# Substitutions in a minibinder against OorD

The target is the 2-oxoglutarate-acceptor oxidoreductase subunit OorD.

Target sequence: MAKMSAPDGVAVWVNEDRCKGCDICVSVCPAGVLGMGIEKERVLGKVAKVAYPESCIGCVQCELHCPDFAIYVADRKDFKFAKVSKEAQERSEKVKANKYMLLEETILEGRGK

Starting minibinder: GGGDDDDEAEVRKIIKDDLKEAVRLANELIYENPYGLSKEERIFIVRHKFSSIMQKYIKKESKKILRIIMRILKNLYMKIVDKIENQ

Modelled complex:
């Protein structure tokens, strides 16, 4: 059973048991932190996955807009000055253009499990 | 120390009527279930209600206040869902 709160040391976390696969969190993330992974037994065949947690800037937009209340963003002071890197911004554009699904290179790197 | 507890108390005043409505709905679904809904259907209704409350405030409140609203709503939502799932 997935926990109702983020694990220790995790900047952002998804409770996959509650996620319905609506893409909203991927669409609002500015840093390409999230992407949808295939989960055939789910209502829409997919759930949100955290692939690049190190890119998270703590904007909380994914948590605030999740209609399933499935996403947690840590309350960390180091987010205060975080900026979206150019690499993260470019990845964000790519994942959105990929129907919000995890990129092939992301999957091959073993991210988003 | 004060501060954080005072902020939560003030936010609870802001969303008081929304919380009352959410609790009324939850109690109906948990204890009366007047339409004979499955656990999944009841959880969907609760989730929709809580999401609509959150959306009401996203454009009205600061990030600081929104985070407090989200914590309050999420804690209550999780308790309600646990109650339904354990029936």
């Amino acid at each position: 059973m997935a926990k109702m709160s983020a694990p220790d040391g995790v900047a952002v976390w998804v409770n996959e048991d509650r996620c319905k696969g609506c893409d909203i969190c991927v669409s609002v993330c500015p840093a390409g932190v999230l992407g949808m992974g295939i989960e055939k037994e789910r209502v829409l065949g997919k759930v949100a996955k955290v692939a690049y947690p190190e890119s998270c800037i703590g904007c909380v937009q994914c948590e605030l807009h999740c209609p399933d209340f499935a996403i947690y963003v840590a309350d960390r002071k180091d987010f205060k000055f975080a900026k979206v890197s150019k690499e993260a911004q470019e990845r964000s554009e790519k994942v959105k253009a990929n129907k919000y699904m995890l990129l092939e290179e992301t999957i091959l790197e073993g991210r988003g499990k | 120390g004060g501060g954080d507890d005072d902020d939560e108390a003030e936010v609870r005043k802001i969303i008081k009527d929304d919380l009352k409505e959410a609790v009324r709905l939850a109690n109906e679904l948990i204890y009366e279930n007047p339409y004979g809904l499955s656990k999944e259907e009841r959880i969907f209704i609760v989730r929709h209600k809580f999401s609509s409350i959150m959306q009401k405030y996203i454009k009205k409140e600061s990030k600081k206040i929104l985070r407090i609203i989200m914590r309050i709503l999420k804690n209550l939502y999780m308790k309600i869902v646990d109650k339904i799932e354990n029936q």

All structures here are computer models, and all effects on binding are predicted from them, not measured.

## Arg71→Glu

Binder Arg71, in helix 3, forms a salt bridge with target Asp75. The Arg71→Glu substitution is predicted to compromise affinity, so the starting design remains the reference. The mutant cannot be placed reliably on the target, possibly because repulsion replaces the attraction to Asp75.

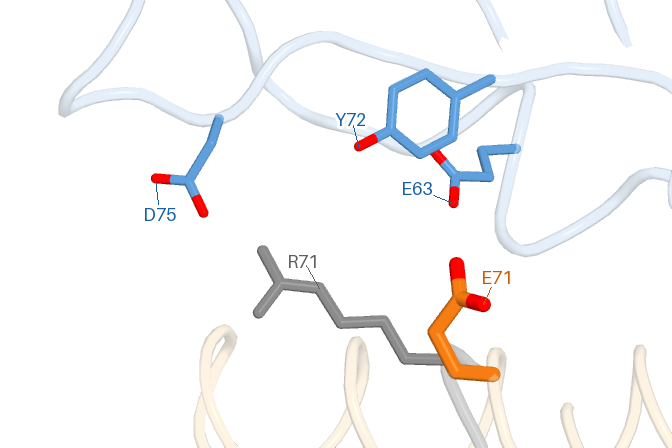
Arg71→Glu, with the old side chain gray, the new one orange, and target Glu63, Tyr72 and Asp75 blue. These views use one predicted model apiece and draw its polar contacts as dashes; the text goes by what most predictions agree on, which may be fewer bonds.

## Lys74→Arg

Binder Lys74, in helix 3, pairs with target Glu63, rests against Phe69 and Tyr72, and hydrogen-bonds to the Ile71 backbone. Where Lys74→Arg is made, predicted affinity climbs sharply, and this mutant becomes the reference.

Arginine keeps the aromatic contacts and the Ile71 bond and reaches the target's Met4 backbone, although the salt bridge is absent in this model. Its flat guanidinium group probably suits a site that offers both aromatic rings and backbone carbonyls.

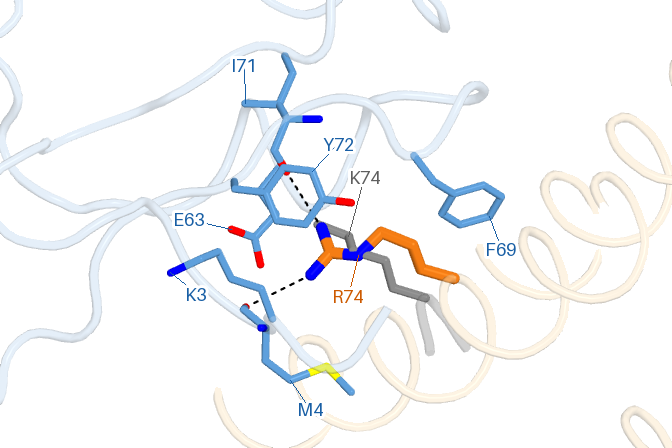
Lys74→Arg with target Met4, Glu63, Phe69, Ile71 and Tyr72.

## Met78→Tyr

In the reference, binder Met78 in helix 3 lies against target Arg18. My expectation from the model is that Met78→Tyr greatly strengthens binding, and it is carried forward.

Tyrosine contacts target Arg18 and Phe69 and hydrogen-bonds to the backbone of Asp68 and Phe69. Binder Asp82 also gains a salt bridge with Arg18. A rigid ring tipped with a hydroxyl seems to supply both packing and a polar anchor that methionine lacks.

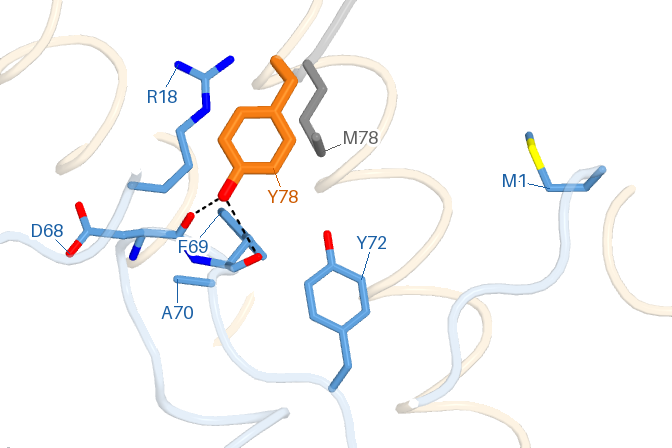
Met78→Tyr with target Arg18, Asp68 and Phe69.

## Arg12→Lys

Binder Arg12, in helix 1, has no lasting contact with the target. The prediction for Arg12→Lys is a probable wash, and the reference stands. Lysine makes no stable contact either, as expected of a conservative change outside the interface.

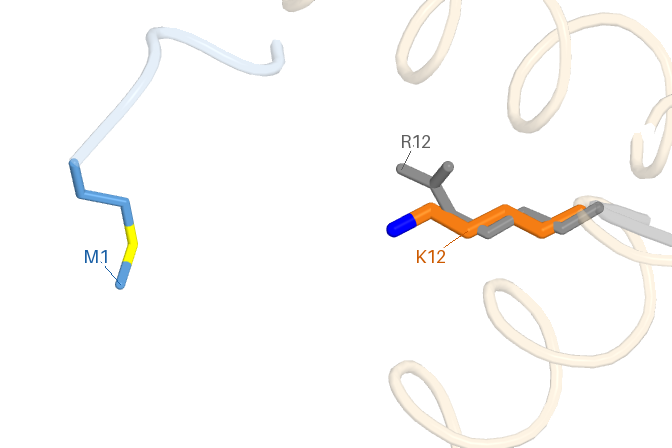
Arg12→Lys with target Met1.

## Gln55→Thr

Binder Gln55, in helix 2, only grazes target His65. What Gln55→Thr does in the model, basically, is leave binding as it was, so it is not kept. Threonine has no consistent partner, while binder Met54 picks up target Phe69. The glancing contact probably contributes little.

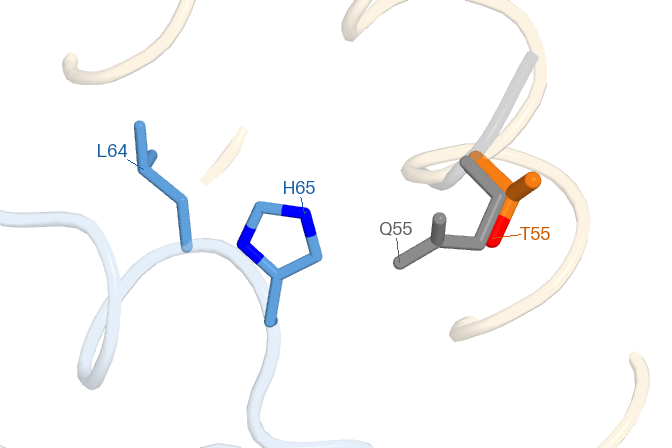
Gln55→Thr with target Leu64 and His65.

## Arg74→Tyr

Binder Arg74 now bonds to the target's Met4 backbone and lies against Phe69 and Tyr72. The binder bearing Arg74→Tyr is predicted to underperform the reference by a wide margin.

Tyrosine touches target Met4, Arg18 and Phe69 and hydrogen-bonds to Arg18. However, binder Arg67 and Arg71 lose their salt bridges to target Asp75, and binder Tyr78 loses its bond to the Phe69 backbone. The ring may fit only at its neighbours' expense.

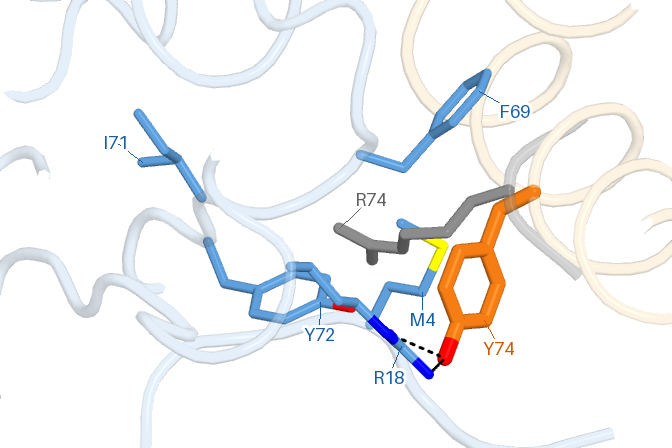
Arg74→Tyr with target Met4, Arg18, Phe69 and Tyr72.

## Arg74→Ile

Isoleucine replaces the same binder arginine, which engages target Met4, Phe69 and Tyr72. The substitution severely compromises predicted affinity and is dropped. No dependable bound arrangement emerges. A short, branched hydrocarbon presumably cannot replace arginine's reach, charge and hydrogen bonding.

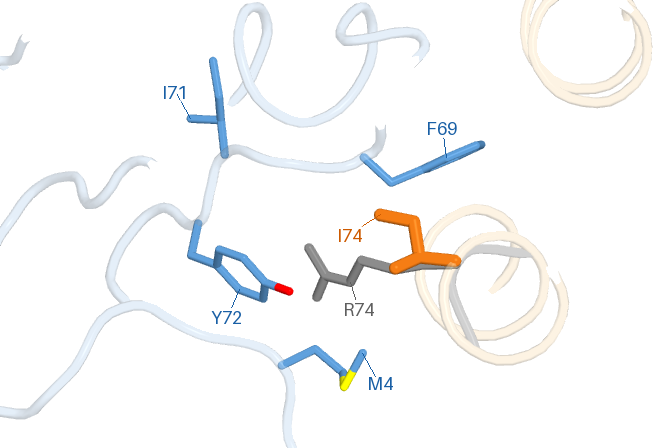
Arg74→Ile laid onto the earlier design's pose, with target Met4, Phe69, Ile71 and Tyr72.

## Arg74→Leu

Leucine next takes the place of binder Arg74 beside target Met4, Phe69 and Tyr72. Where this change is made, computed affinity falls steeply, so arginine stays. The mutant's placement is again uncertain, which suggests that hydrophobic bulk is insufficient here however it branches.

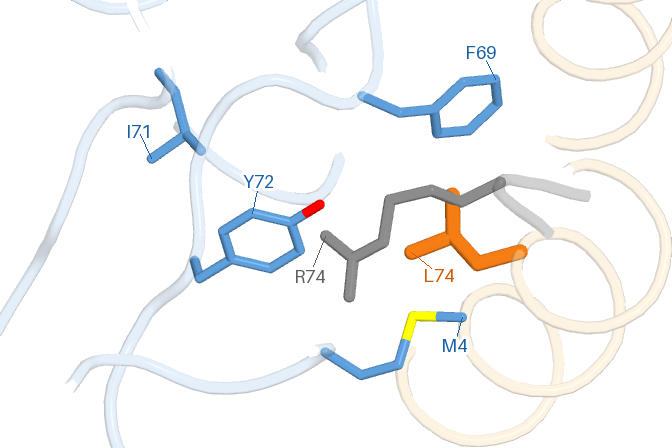
Arg74→Leu with target Met4, Phe69, Ile71 and Tyr72.

## Asn75→Pro

Binder Asn75, in helix 3, brushes target Met1. My reading of the prediction is that Asn75→Pro strengthens binding, and this mutant becomes the reference.

Proline itself only skims target Ala2. Elsewhere, binder Met54 and Ile58 gain contacts with target Phe69 and Leu64, respectively, and binder Arg67 trades its bridge to target Asp75 for a bond to the Ala74 backbone. Binder Leu73 leaves Phe69, and binder Arg74 loses its bond to target Met4. Proline tends to distort helices and may shift this one, but the contacts do not clearly explain the gain.

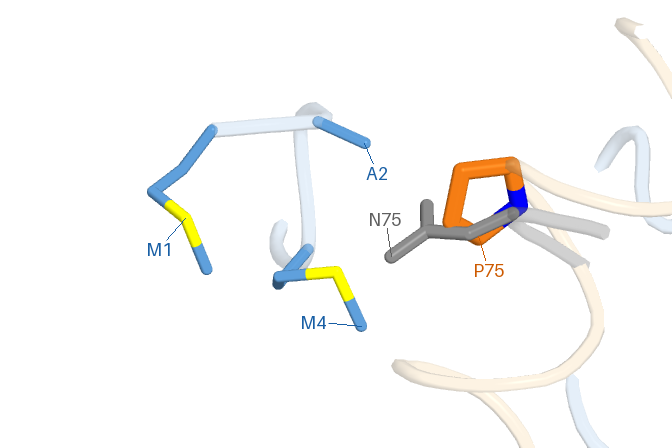
Asn75→Pro with target Met1, Ala2 and Met4.

## Met70→Lys

Binder Met70, in helix 3, nestles against target Glu63, Leu64 and Phe69. The prediction for Met70→Lys is a probable impairment, and methionine stays.

Lysine still touches Leu64 and Phe69 and bonds to the target backbone at Glu63, Leu64 and Cys66. Despite some gains elsewhere, binder Arg74 loses its salt bridge with Glu63, and binder Ile58 and Tyr78 also lose contacts. The added positive charge may compete with nearby Arg74.

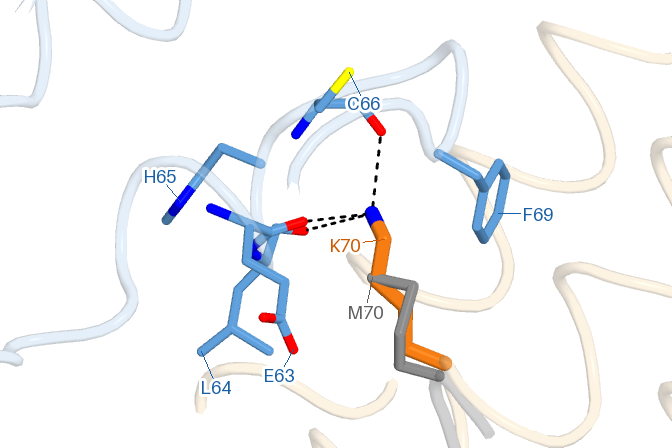
Met70→Lys with target Glu63, Leu64, Cys66 and Phe69.

## Tyr78→Glu

Binder Tyr78 leans on target Arg18 and Phe69 and bonds to the backbone of Asp68, Phe69 and Ala70. What Tyr78→Glu does, basically, is cut predicted binding drastically, so it is discarded. Glutamate makes only a hydrogen bond to target Tyr72. Losing both the ring and its backbone anchoring is the likely cause.

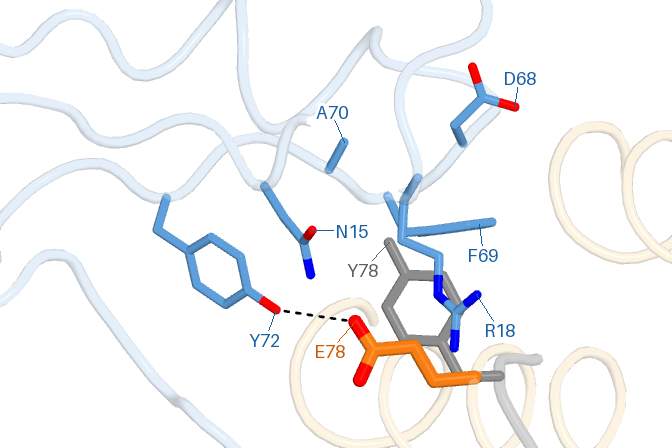
Tyr78→Glu with target Arg18, Asp68, Phe69, Ala70 and Tyr72.

## Met70→Asp

Aspartate replaces binder Met70, which sits against target Glu63, Leu64 and Phe69. The binder bearing Met70→Asp is predicted to perform like the reference, which is retained.

Aspartate keeps the Phe69 contact but brings its negative charge close to Glu63, and binder Arg74 again loses that salt bridge. Binder Leu73 gains contact with Phe69, and binder Tyr78 swaps its bond to target Asp68 for one to Tyr72. The contacts do not explain this tolerance, and the lost bridge alone cannot account for the lysine result.

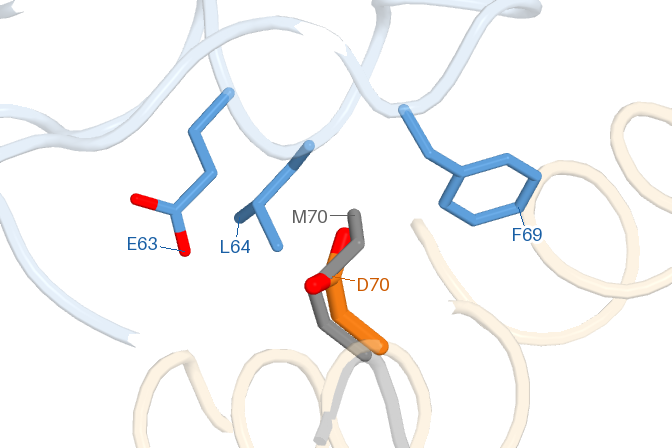
Met70→Asp with target Glu63, Leu64 and Phe69.

## Arg47→Glu

Binder Arg47, in helix 2, lies along target Pro67 and Asp68 and forms a salt bridge with the latter. The Arg47→Glu substitution is predicted to compromise affinity severely and is not kept. Glutamate still reaches Pro67 but puts an acid beside Asp68, probably turning attraction into repulsion.

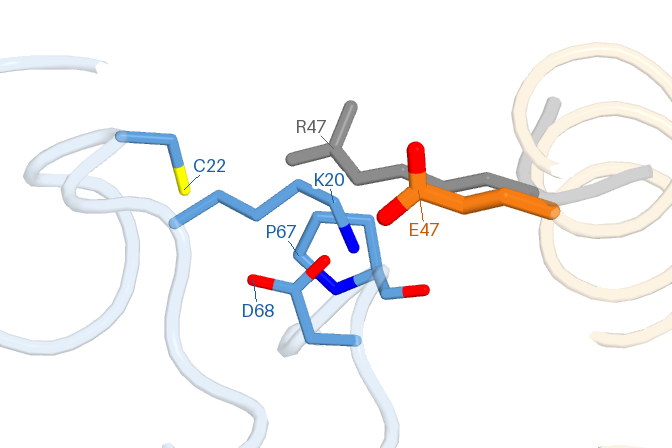
Arg47→Glu with target Pro67 and Asp68.

## Leu66→Phe

Binder Leu66, in helix 3, meets target Leu64. Where Leu66→Phe is made, modelled affinity drops sharply, and leucine stays. Phenylalanine still meets Leu64, but binder Ser51, Ile58 and Lys63 lose their packing against target Pro67, Leu64 and Val60, respectively. The larger ring may prop the surfaces apart.

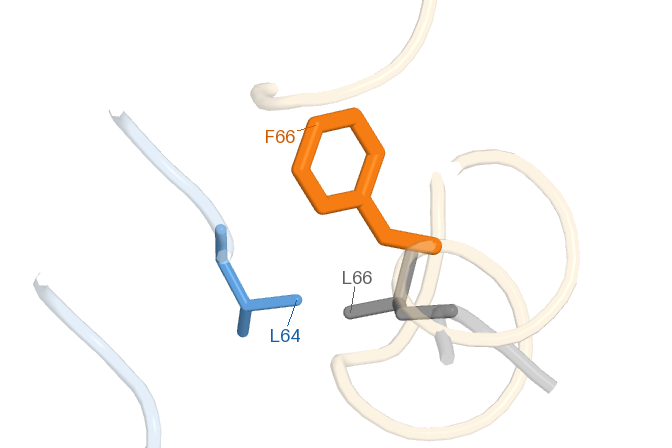
Leu66→Phe with target Leu64.

## Arg67→Lys

Binder Arg67, in helix 3, touches target Val60, pairs with Glu63 and bonds to the backbone of Val73 and Ala74. My expectation from the model is that Arg67→Lys leaves binding unchanged, and the reference stands. Lysine keeps only the Val60 contact and the salt bridge, so the backbone bonds appear dispensable.

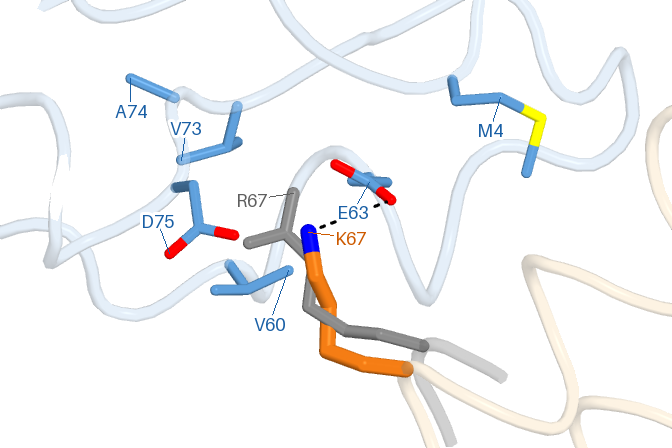
Arg67→Lys with target Val60, Glu63, Val73 and Ala74.

## Arg71→Lys

In the current reference, binder Arg71 rests on target Met4. The computed verdict on Arg71→Lys is a probable wash, so arginine stays. Lysine makes the same contact. Together with the glutamate mutant, this suggests that charge matters more here than exact shape.

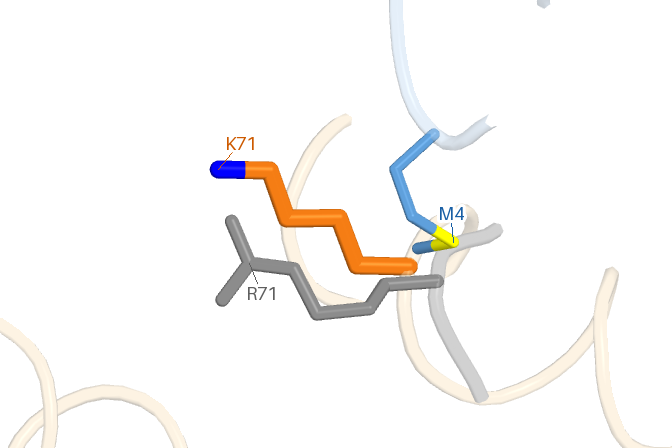
Arg71→Lys with target Met4.

## Arg74→Tyr alongside Pro75

With Pro75 present, binder Arg74 pairs with target Glu63, bonds to the Phe69 and Ile71 backbone, and lies against Phe69 and Tyr72. The binder bearing Arg74→Tyr is predicted to fall far short of the reference.

Tyrosine merely touches target Met4 and Phe69, and binder Arg47, Lys63 and Arg67 lose contacts too. In both backgrounds, an aromatic ring seems unable to stand in for arginine's polar interactions.

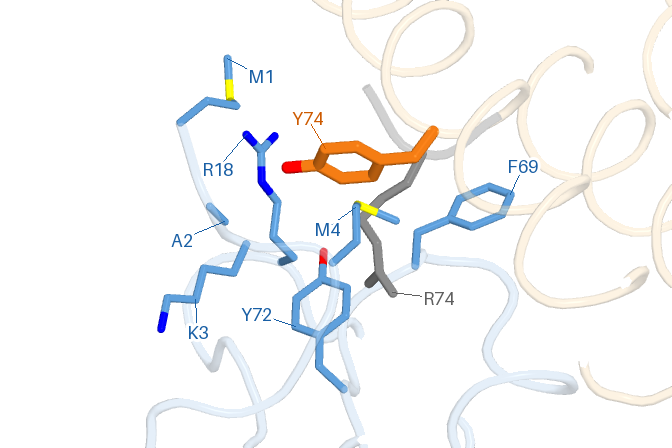
Arg74→Tyr with target Met4, Phe69 and Tyr72.

## Arg67→Leu

Leucine replaces binder Arg67, which lies on target Val60 and makes polar contacts with Glu63, Val73 and Ala74. What Arg67→Leu does, basically, is leave predicted binding as it was, and it is not adopted.

Leucine retains only Val60. Binder Met54 moves from target Phe69 to Leu64, and binder Lys63 shifts its backbone bond from target Cys59 to Gly58. Arginine, lysine and leucine all cover Val60, which may be this position's main job.

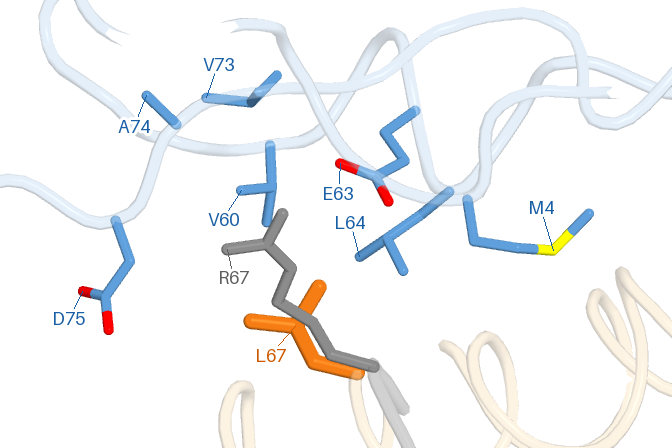
Arg67→Leu with target Val60, Glu63, Val73 and Ala74.

## The final design and what OorD favors

The best design carries Lys74→Arg, Asn75→Pro and Met78→Tyr. It is predicted to bind far better than the start, with a confidently modelled interface.

Final sequence: GGGDDDDEAEVRKIIKDDLKEAVRLANELIYENPYGLSKEERIFIVRHKFSSIMQKYIKKESKKILRIIMRILRPLYYKIVDKIENQ

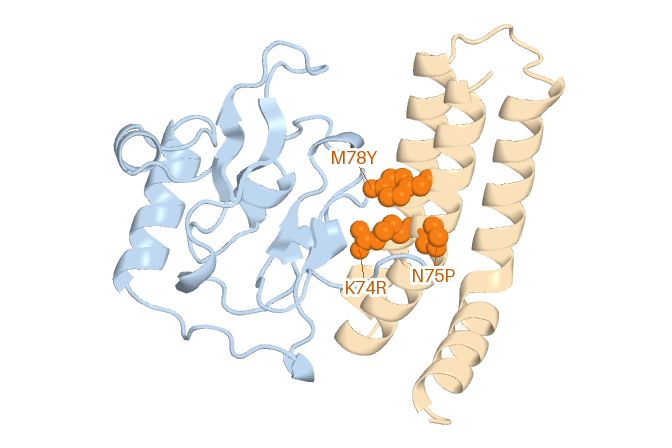
The final complex, with the target pale blue, the binder pale orange and the side chains that differ from the start as orange spheres.

The predictions favor a binder whose helices 2 and 3 engage the target loop from Pro67 to Ala70. Binder position 74 does best with arginine, which reaches target Glu63 and exposed backbone while lying against Phe69 and Tyr72. Position 78 favors tyrosine, which packs against target Arg18 and Phe69 and bonds to the loop backbone. Binder Arg47 complements target Asp68, and binder Leu66 suits target Leu64. Binder Phe50, Met54 and Tyr77 also surround Phe69, though they are untested.

Binder position 67 accepts arginine, lysine or leucine, position 71 either arginine or lysine, and position 70 methionine or aspartate. Proline at 75 is favored in this scaffold, for unclear reasons. The predictions argue against glutamate at 47, 71 or 78, lysine at 70, phenylalanine at 66, and aliphatic or aromatic replacements for Arg74.